The site on YwqN, a putative NAD(P)H-dependent FMN-containing oxidoreductase, poses a mixed chemical problem. Nonpolar and aromatic side chains on a helix lie beside loops rich in lysine and arginine, so a binder must cover a greasy surface while accommodating the charge around it. All structures and outcomes here are computed predictions, untested by experiment.

Target sequence: MAKNIMVVTGTVRKTGNSVMLANAFVKGARHSGNAIQKVEASNRNFSPFRDKENAWRKGKPSLIEDDFNVLAPYLHVSDVLVLASPVYFGGFSGAIKIFIDNLYAYTVEHRKRNLRFSHAILLAVARDDNPDTFVGITHEFKELCRQLGIEKMDIITVPGVHERGDIDGHEALEKARELGKTIS

Starting minibinder, 72 residues: MLSLELIKKVKDSDGQLEEEKDGKKYYYLLLPFLNSDDEDDYIFVVYDEDGDLIEFYNVNLKTGEITKVDVN

Structure prediction before any mutation:
Amino acid sequence: MAKNIMVVTGTVRKTGNSVMLANAFVKGARHSGNAIQKVEASNRNFSPFRDKENAWRKGKPSLIEDDFNVLAPYLHVSDVLVLASPVYFGGFSGAIKIFIDNLYAYTVEHRKRNLRFSHAILLAVARDDNPDTFVGITHEFKELCRQLGIEKMDIITVPGVHERGDIDGHEALEKARELGKTIS
Amino acid sequence: MLSLELIKKVKDSDGQLEEEKDGKKYYYLLLPFLNSDDEDDYIFVVYDEDGDLIEFYNVNLKTGEITKVDVN
């Protein structure tokens, strides 16, 4: 059955290595007939999550004066969450981290706005050749999934890619494309 | 089924409208379609009084085309 897939990238470089990895995944996922909604978090004016959204808990939709209010309806109809990020200081890029923090509204006791993600995917790239560079981002990703109630996880990590296009020709692009094809 | 008259009413109300129907409140939002290059592409969404999303439509305001998205 076709899925609605949200693909979040968090870099200002449209041809950056993490974006290329995400695009390979998207190609496979589209080939299998899934719907794709791409979000470039660094081009969005997302505010850090603030508790001024109590209106949602009192039965009114929050109309936050930032780009997250345009994104929020798509969260409710998405089945698969894909996070494509470079590793910055052992974790997600700042833009993706702000996106993740805005998901906090869906983890508190007021669950009338529950997400329906059943599958989450991490696509991570790093300049460092040392595979230990992914320990932090992977741990945070798994904790995010646990708090959102997402049990199905896939992770693709690509060390040793620094300059724009270093991932070109890398076997990880085919792995990401094949992973995308498995979604149905 | 969502009608073009309701979409226009919401558009004329700054993209959001609260209505009561059969004793229940509904919140309508008309928002630009995420990542579209077509300035006429929108989504129309309906929240119930509990804050749950109950309807999601893709809408093109120029052609009048309306496509429902399953919200489960």
């Amino acid at each position: 059955m076709a899925k609605n897939i949200m693909v979040v990238t968090g870099t200002v470089r449209k041809t950056g290595n993490s974006v290329m990895l995400a695009n390979a995944f998207v190609k496979g996922a589209r080939h299998s007939g899934n719907a794709i909604q791409k979000v470039e978090a660094s081009n969005r004016n997302f505010s850090p999550f603030r508790d001024k959204e109590n209106a949602w808990r009192k039965g009114k939709p929050s109309l936050i004066e930032d780009d997250f209010n345009v994104l929020a309806p798509y969260l409710h109809v998405s089945d698969v969450l894909v996070l494509a990020s470079p590793v910055y200081f052992g974790g997600f890029s700042g833009a993706i981290k702000i996106f993740i923090d805005n998901l906090y509204a869906y983890t508190v006791e007021h669950r009338k706005r529950n997400l329906r993600f059943s599958h989450a995917i991490l696509l991570a790239v790093a300049r460092d050749d040392n595979p230990d560079t992914f320990v932090g981002i992977t741990h945070e990703f798994k904790e995010l999934c646990r708090q959102l109630g997402i049990e199905k996880m896939d992770i693709i990590t690509v060390p040793g890619v620094h300059e724009r296009g270093d991932i070109d020709g890398h076997e990880a692009l085919e792995k990401a494309r094949e992973l995308g094809k498995t979604i149905s | 089924m969502l009608s073009l008259e309701l979409i226009k009413k919401v558009k004329d109300s700054d993209g959001q409208l609260e209505e009561e129907k059969d004793g229940k409140k509904y919140y309508y939002l008309l928002l630009p379609f995420l990542n579209s290059d077509d300035e006429d592409d929108y989504i129309f969404v309906v929240y119930d009084e509990d804050g749950d999303l109950i309807e999601f439509y893709n809408v093109n305001l120029k052609t009048g085309e309306i496509t429902k998205v399953d919200v489960n």

## Candidate 1: L61T+V71I

In the binder's loops, L61 has no lasting target contact and V71 grazes target V77 and R116. The prediction is essentially unchanged binding, so the starting sequence remains the working design. I71 reaches target R113 and T61 stays unengaged; the added contact brings no evident benefit.

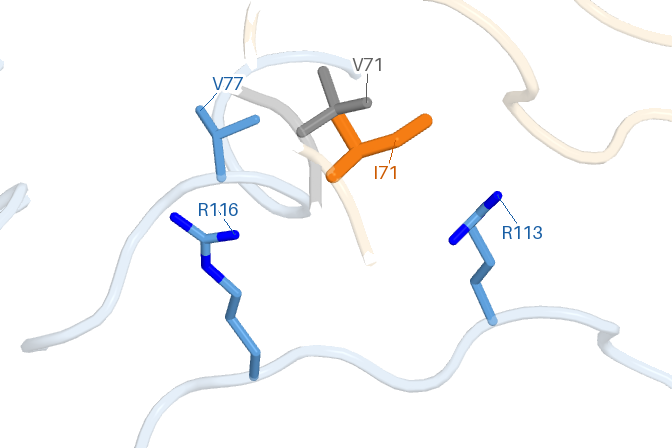
V71I, with the old side chain gray, the new one orange, and target V77, R113 and R116 blue. Here and below, any dashes link polar atoms that lie close in one sampled model; only those that persist from model to model count as bonds in the text.

## Candidate 2: Q16Y+L34F

Binder Q16, on strand 1, makes no steady contact, while loop residue L34 rests against target Q37 and Y74. In silico, the pair should raise affinity, and it enters the working design. F34 keeps those partners and a backbone hydrogen bond to Y74, adding target V39, R44, V70 and L71; Y16 meets target L63. The larger rings probably bury more surface, though their contributions cannot be separated.

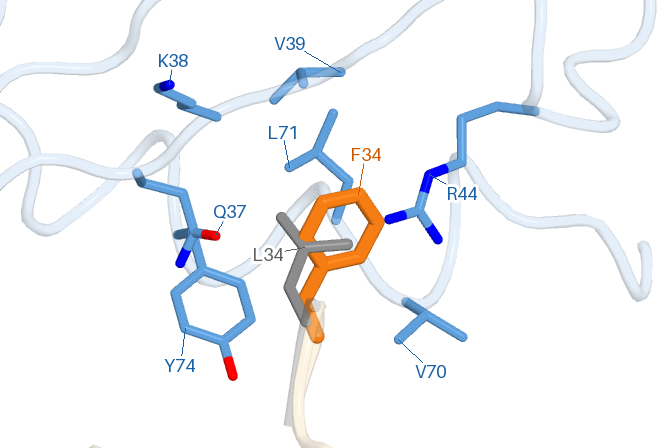
L34F among target Q37, V39, R44, V70, L71 and Y74.

## Candidate 3: L29Y+I66V

Binder L29, on strand 2, touches target P61; I66, on strand 5, lies outside the interface. The predicted effect on binding is unfavorable. Y29 hydrogen-bonds to the target G59 backbone, but binder Y16 loses target L63, and binder Y27 and Y47 lose P61. In this pose, the losses may outweigh the gain.

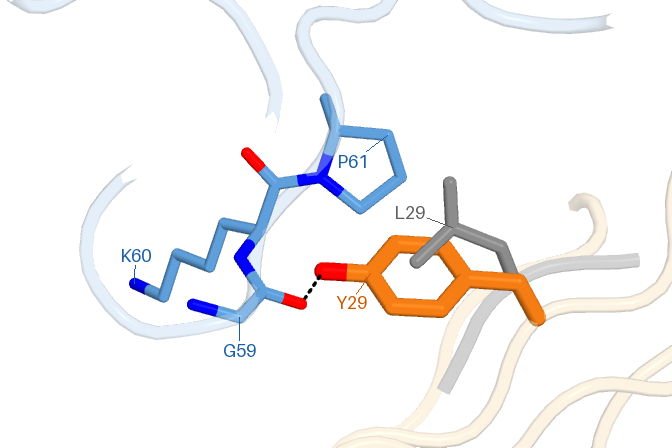
L29Y beside target G59, K60 and P61.

## Candidate 4: F56Y+V71L

Binder F56, on strand 4, covers target P73, Y74 and V77, and binder V71 also touches V77. The prediction is sharply reduced binding, with no reliable placement of the binder. Burying a hydroxyl against this nonpolar patch may be costly, although V71L could contribute.

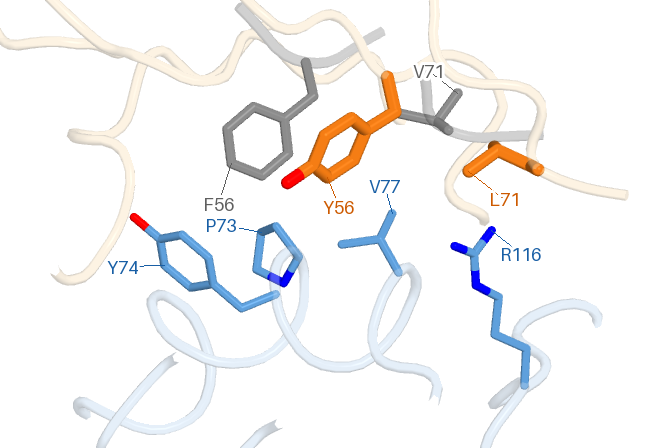
F56Y+V71L with target P73, Y74, V77 and R116.

## Candidate 5: P32F+F33L

Binder P32, ending strand 2, and its loop neighbor F33 only brush target V70 and Y74, respectively. In silico, the mutations should lower affinity. Both replacements remain peripheral, while binder D50 loses its salt bridge to target K112. Local contacts do not explain the result.

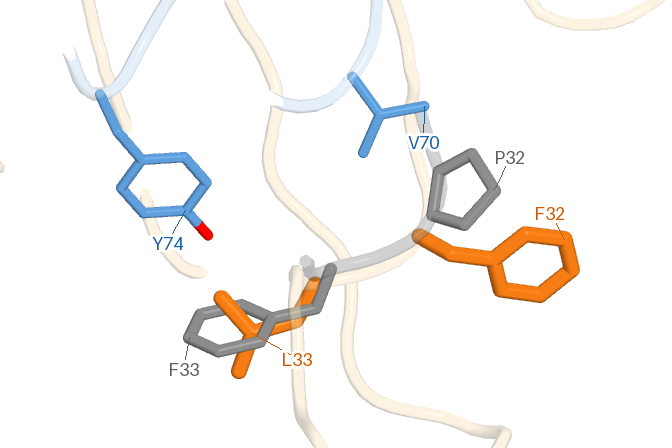
P32F+F33L near target V70 and Y74.

## Candidate 6: E18R+F34I

Binder E18, on strand 1, forms a salt bridge with target K60, and F34 nestles among target V70, L71, Y74 and their neighbors. The computed effect on binding is unfavorable, and the bound arrangement is uncertain. Arginine may repel K60, and the smaller, branched isoleucine probably covers less surface than the ring.

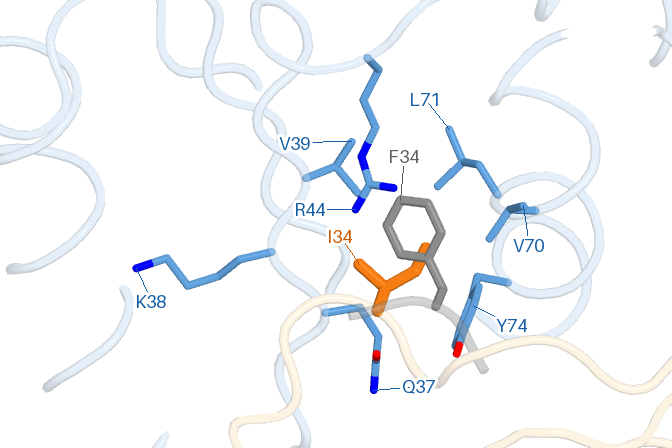
F34I with target Q37, R44, V70, L71 and Y74.

## Candidate 7: E18D+D52F

Binder E18 pairs with target K60, while loop residue D52 pairs with target R111 and touches R113. Predicted binding is about the same, and neither mutation is kept. D18 has no steady partner and binder D50 loses target K112, but F52 lies against target H110 and N114. New packing may offset the lost salt bridges.

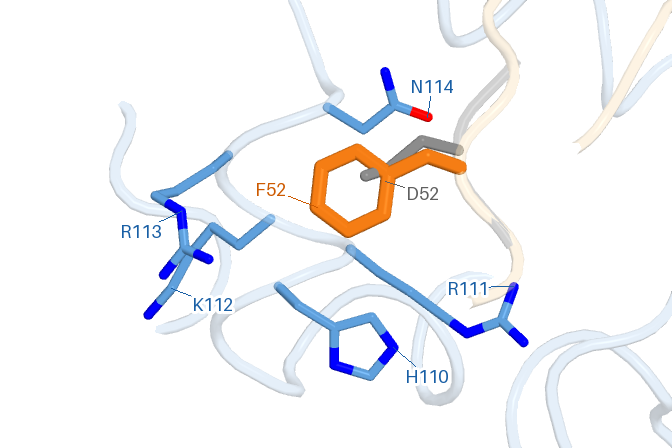
D52F beside the target stretch from H110 to N114.

## Candidate 8: E18R+Y47F

Binder E18 pairs with target K60, and Y47, on strand 3, contacts target W56 and P61. In silico, this combination should greatly lower affinity, and no dependable complex emerges. Both candidates carrying E18R fare poorly, consistent with charge repulsion, but losing the tyrosine hydroxyl may also matter.

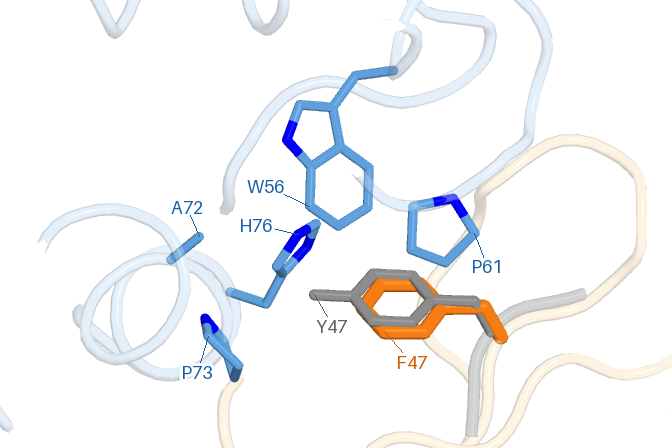
Y47F overlaid on the earlier design's pose, with target W56, P61 and H76.

## Candidate 9: Y16D+D48N

Binder Y16 leans on target L63, whereas loop residue D48 has no regular partner. The predicted effect on binding is strongly unfavorable, leaving the binder's position unresolved. A short, charged aspartate is plausibly a poor substitute for a ring beside leucine, though D48N is not tested alone.

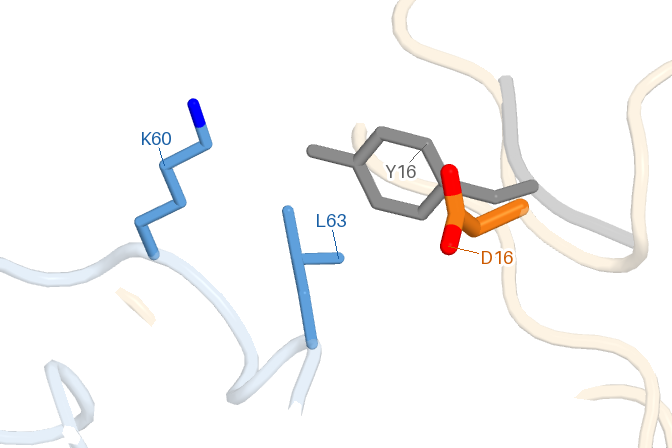
Y16D overlaid on the earlier design's pose, with target K60 and L63.

## Candidate 10: L29K+L31F

On binder strand 2, L29 contacts target P61 and L31 contacts target P73. The prediction is much weaker binding, without a trustworthy pose. Lysine may bring unwelcome charge near target K60, and phenylalanine may crowd the helix.

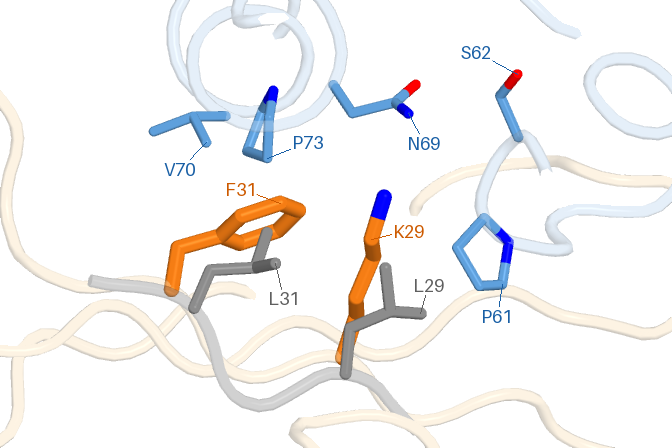
L29K+L31F with target P61, V70 and P73.

## Candidate 11: L29Y+D70V

Binder L29 touches target P61, and the backbone of loop residue D70 hydrogen-bonds to target R116. In silico, the pair should raise affinity substantially, and both mutations join the working design.

The binder shifts. Y29 spreads across target W56, G59, K60 and P61 and hydrogen-bonds to the K60 backbone, while the backbone of binder V70 bonds to target N4. Binder Y47 gains a hydrogen bond to target H76, and binder L53 reaches target V77 and R116, although binder Y16, Y27 and L31 lose earlier contacts. Since L29Y fares worse alongside I66V, its value probably depends on the new pose, which D70V may enable.

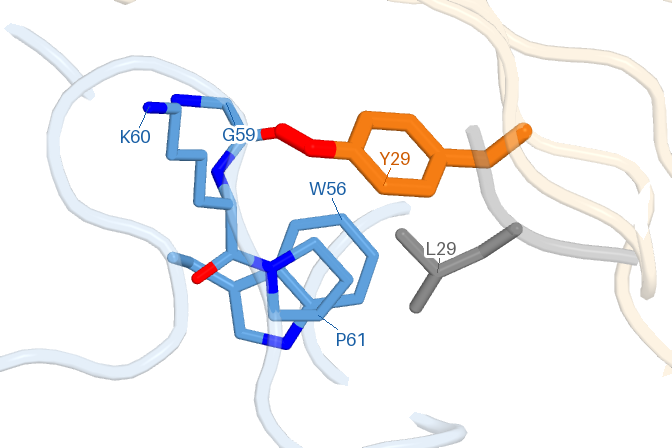
L29Y with target W56, G59, K60 and P61.

## Candidate 12: F33K+I66V

Binder F33 now rests on target Y74, while I66 remains outside the interface. The predicted effect on binding is favorable, and both mutations are carried forward. K33 only skims Y74 and V66 finds no steady partner, so the contacts leave this gain unexplained.

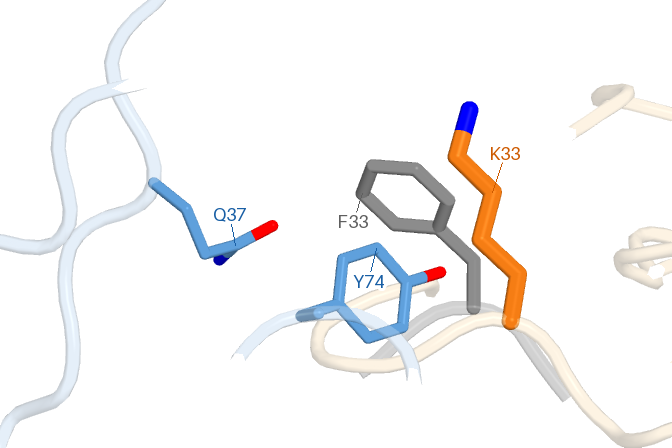
F33K near target Q37 and Y74.

## Candidate 13: D14Y+N35W

In the binder's loops, D14 now forms a salt bridge with target K60, and N35 hydrogen-bonds to target R44. The prediction is greatly reduced binding, with no well-defined complex. Bulky aromatics probably suit these basic partners less well than small polar side chains do.

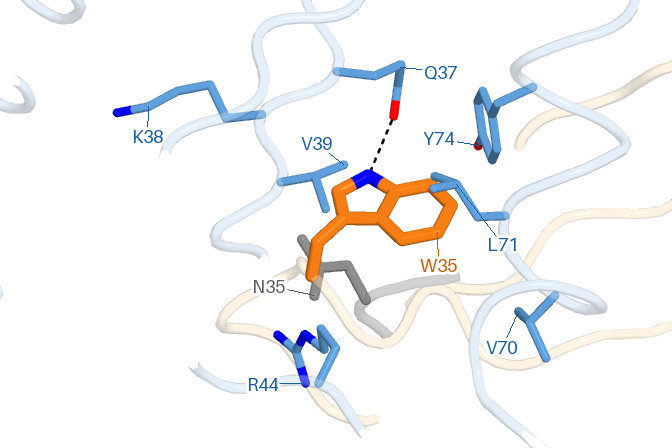
N35W with target Q37, K38, R44 and Y74.

## Candidate 14: L31H+F56M

Binder L31 now contacts target W56 and P61, while F56 spans target P73, Y74 and V77. In silico, the mutations should lower affinity. H31 touches P73 instead of W56 and P61, and M56 retains only Y74 and V77. Poorer nonpolar coverage at either position could be responsible.

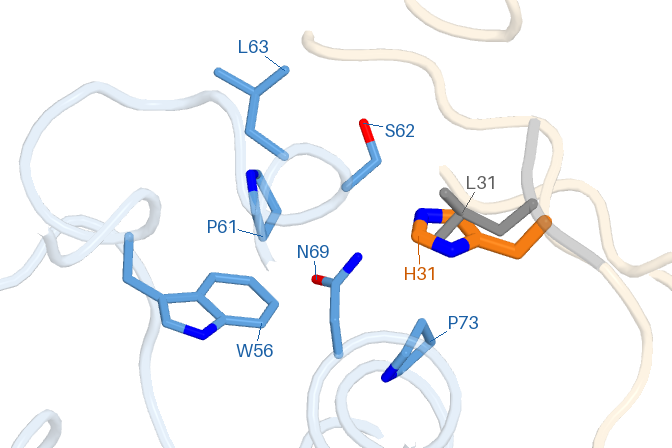
L31H with target W56, P61 and P73.

## Candidate 15: G51L+V71E

Binder G51, in a loop, shares a backbone hydrogen bond with target N114, and binder V71 touches target V77. The computed effect on binding is strongly unfavorable. L51 still bonds to N114, but binder D50 and D52 no longer do, and E71 disengages. The loop may need glycine's flexibility, and glutamate is probably a poor partner for valine.

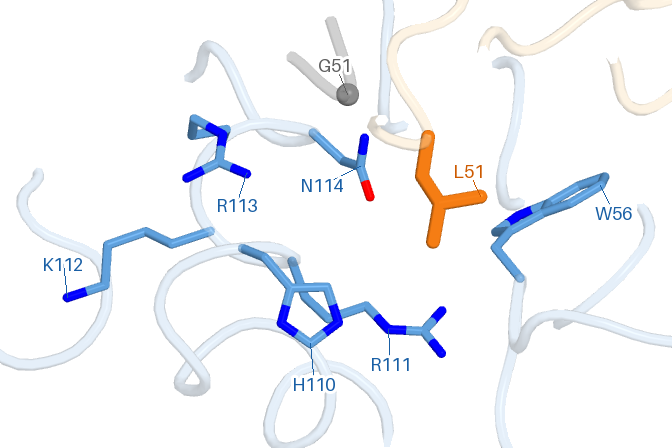
G51L with target W56 and residues H110 to N114.

## Candidate 16: D14L+L53G

Binder D14 pairs with target K60, and loop residue L53 sits against target P73, H76 and V77. The prediction is far weaker binding, and the binder cannot be placed reliably. Removing a salt bridge and a nonpolar anchor together is the likely cause.

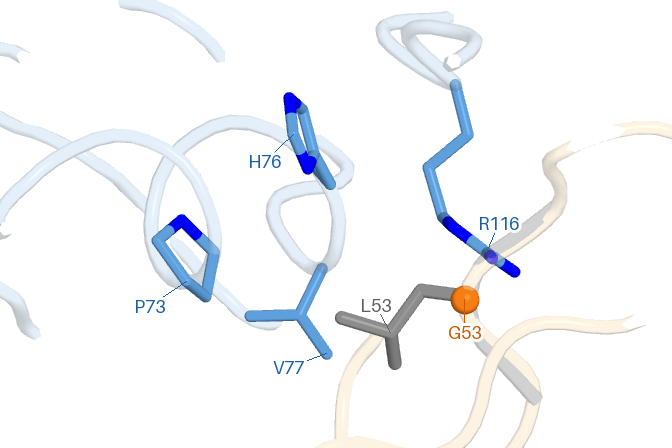
L53G overlaid on the earlier design's pose, with target P73, H76, V77 and R116.

## Candidate 17: F34Q+L53F

Binder F34 contacts target Q37, R44, V70, L71 and Y74, while binder L53 covers target P73, H76 and V77. In silico, the pair should lower affinity severely, and no credible pose results. Glutamine probably sacrifices the ring's broad packing, and phenylalanine may be too large at position 53.

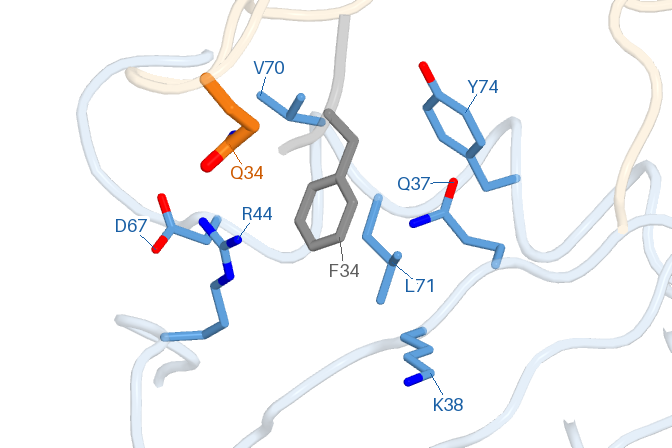
F34Q overlaid on the earlier design's pose, with target Q37, R44, V70, L71 and Y74.

## What the predictions favor

The best design overall is candidate 12, which carries Q16Y+L29Y+F33K+L34F+I66V+D70V. Its interface is modelled with confidence, and its predicted binding is far better than that of the start.

Final sequence: MLSLELIKKVKDSDGYLEEEKDGKKYYYYLLPKFNSDDEDDYIFVVYDEDGDLIEFYNVNLKTGEVTKVVVN

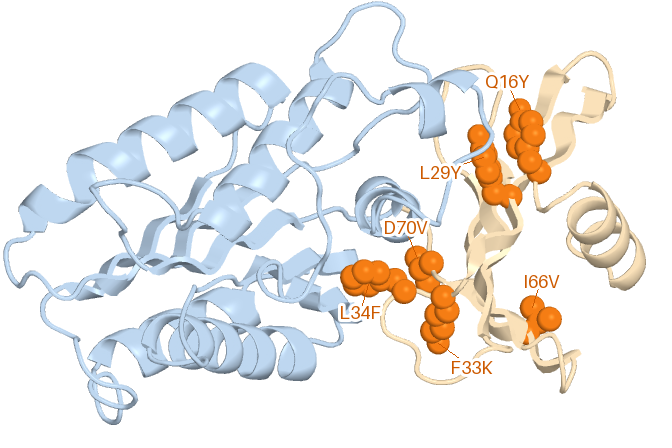
The final complex, with the target pale blue, the binder pale orange and side chains that differ from the start as orange spheres.

The predictions favor nonpolar coverage of the target helix from V70 to V77. The binder supplies phenylalanines at 34 and 56, supported by aliphatic I43, V45, L53 and V71. Binder Y16, Y29, L31 and Y47 cover the patch formed by target W56 and G59 to P61, with Y29 and Y47 combining ring contacts and hydrogen bonds.

Around the edge, the favored binder has an acid near target K60 (D14), a small polar partner for target R44 (N35), and a glycine at 51 in the loop that hydrogen-bonds to target N114.

Because mutations come in pairs, individual preferences remain inferences. The predictions argue against positive charge near target K60, smaller or more polar replacements at binder 34 and 56, large size changes at 53, and bulk at 14, 35 and 51. A mutation's worth can also depend on its companion and the resulting pose, as L29Y suggests.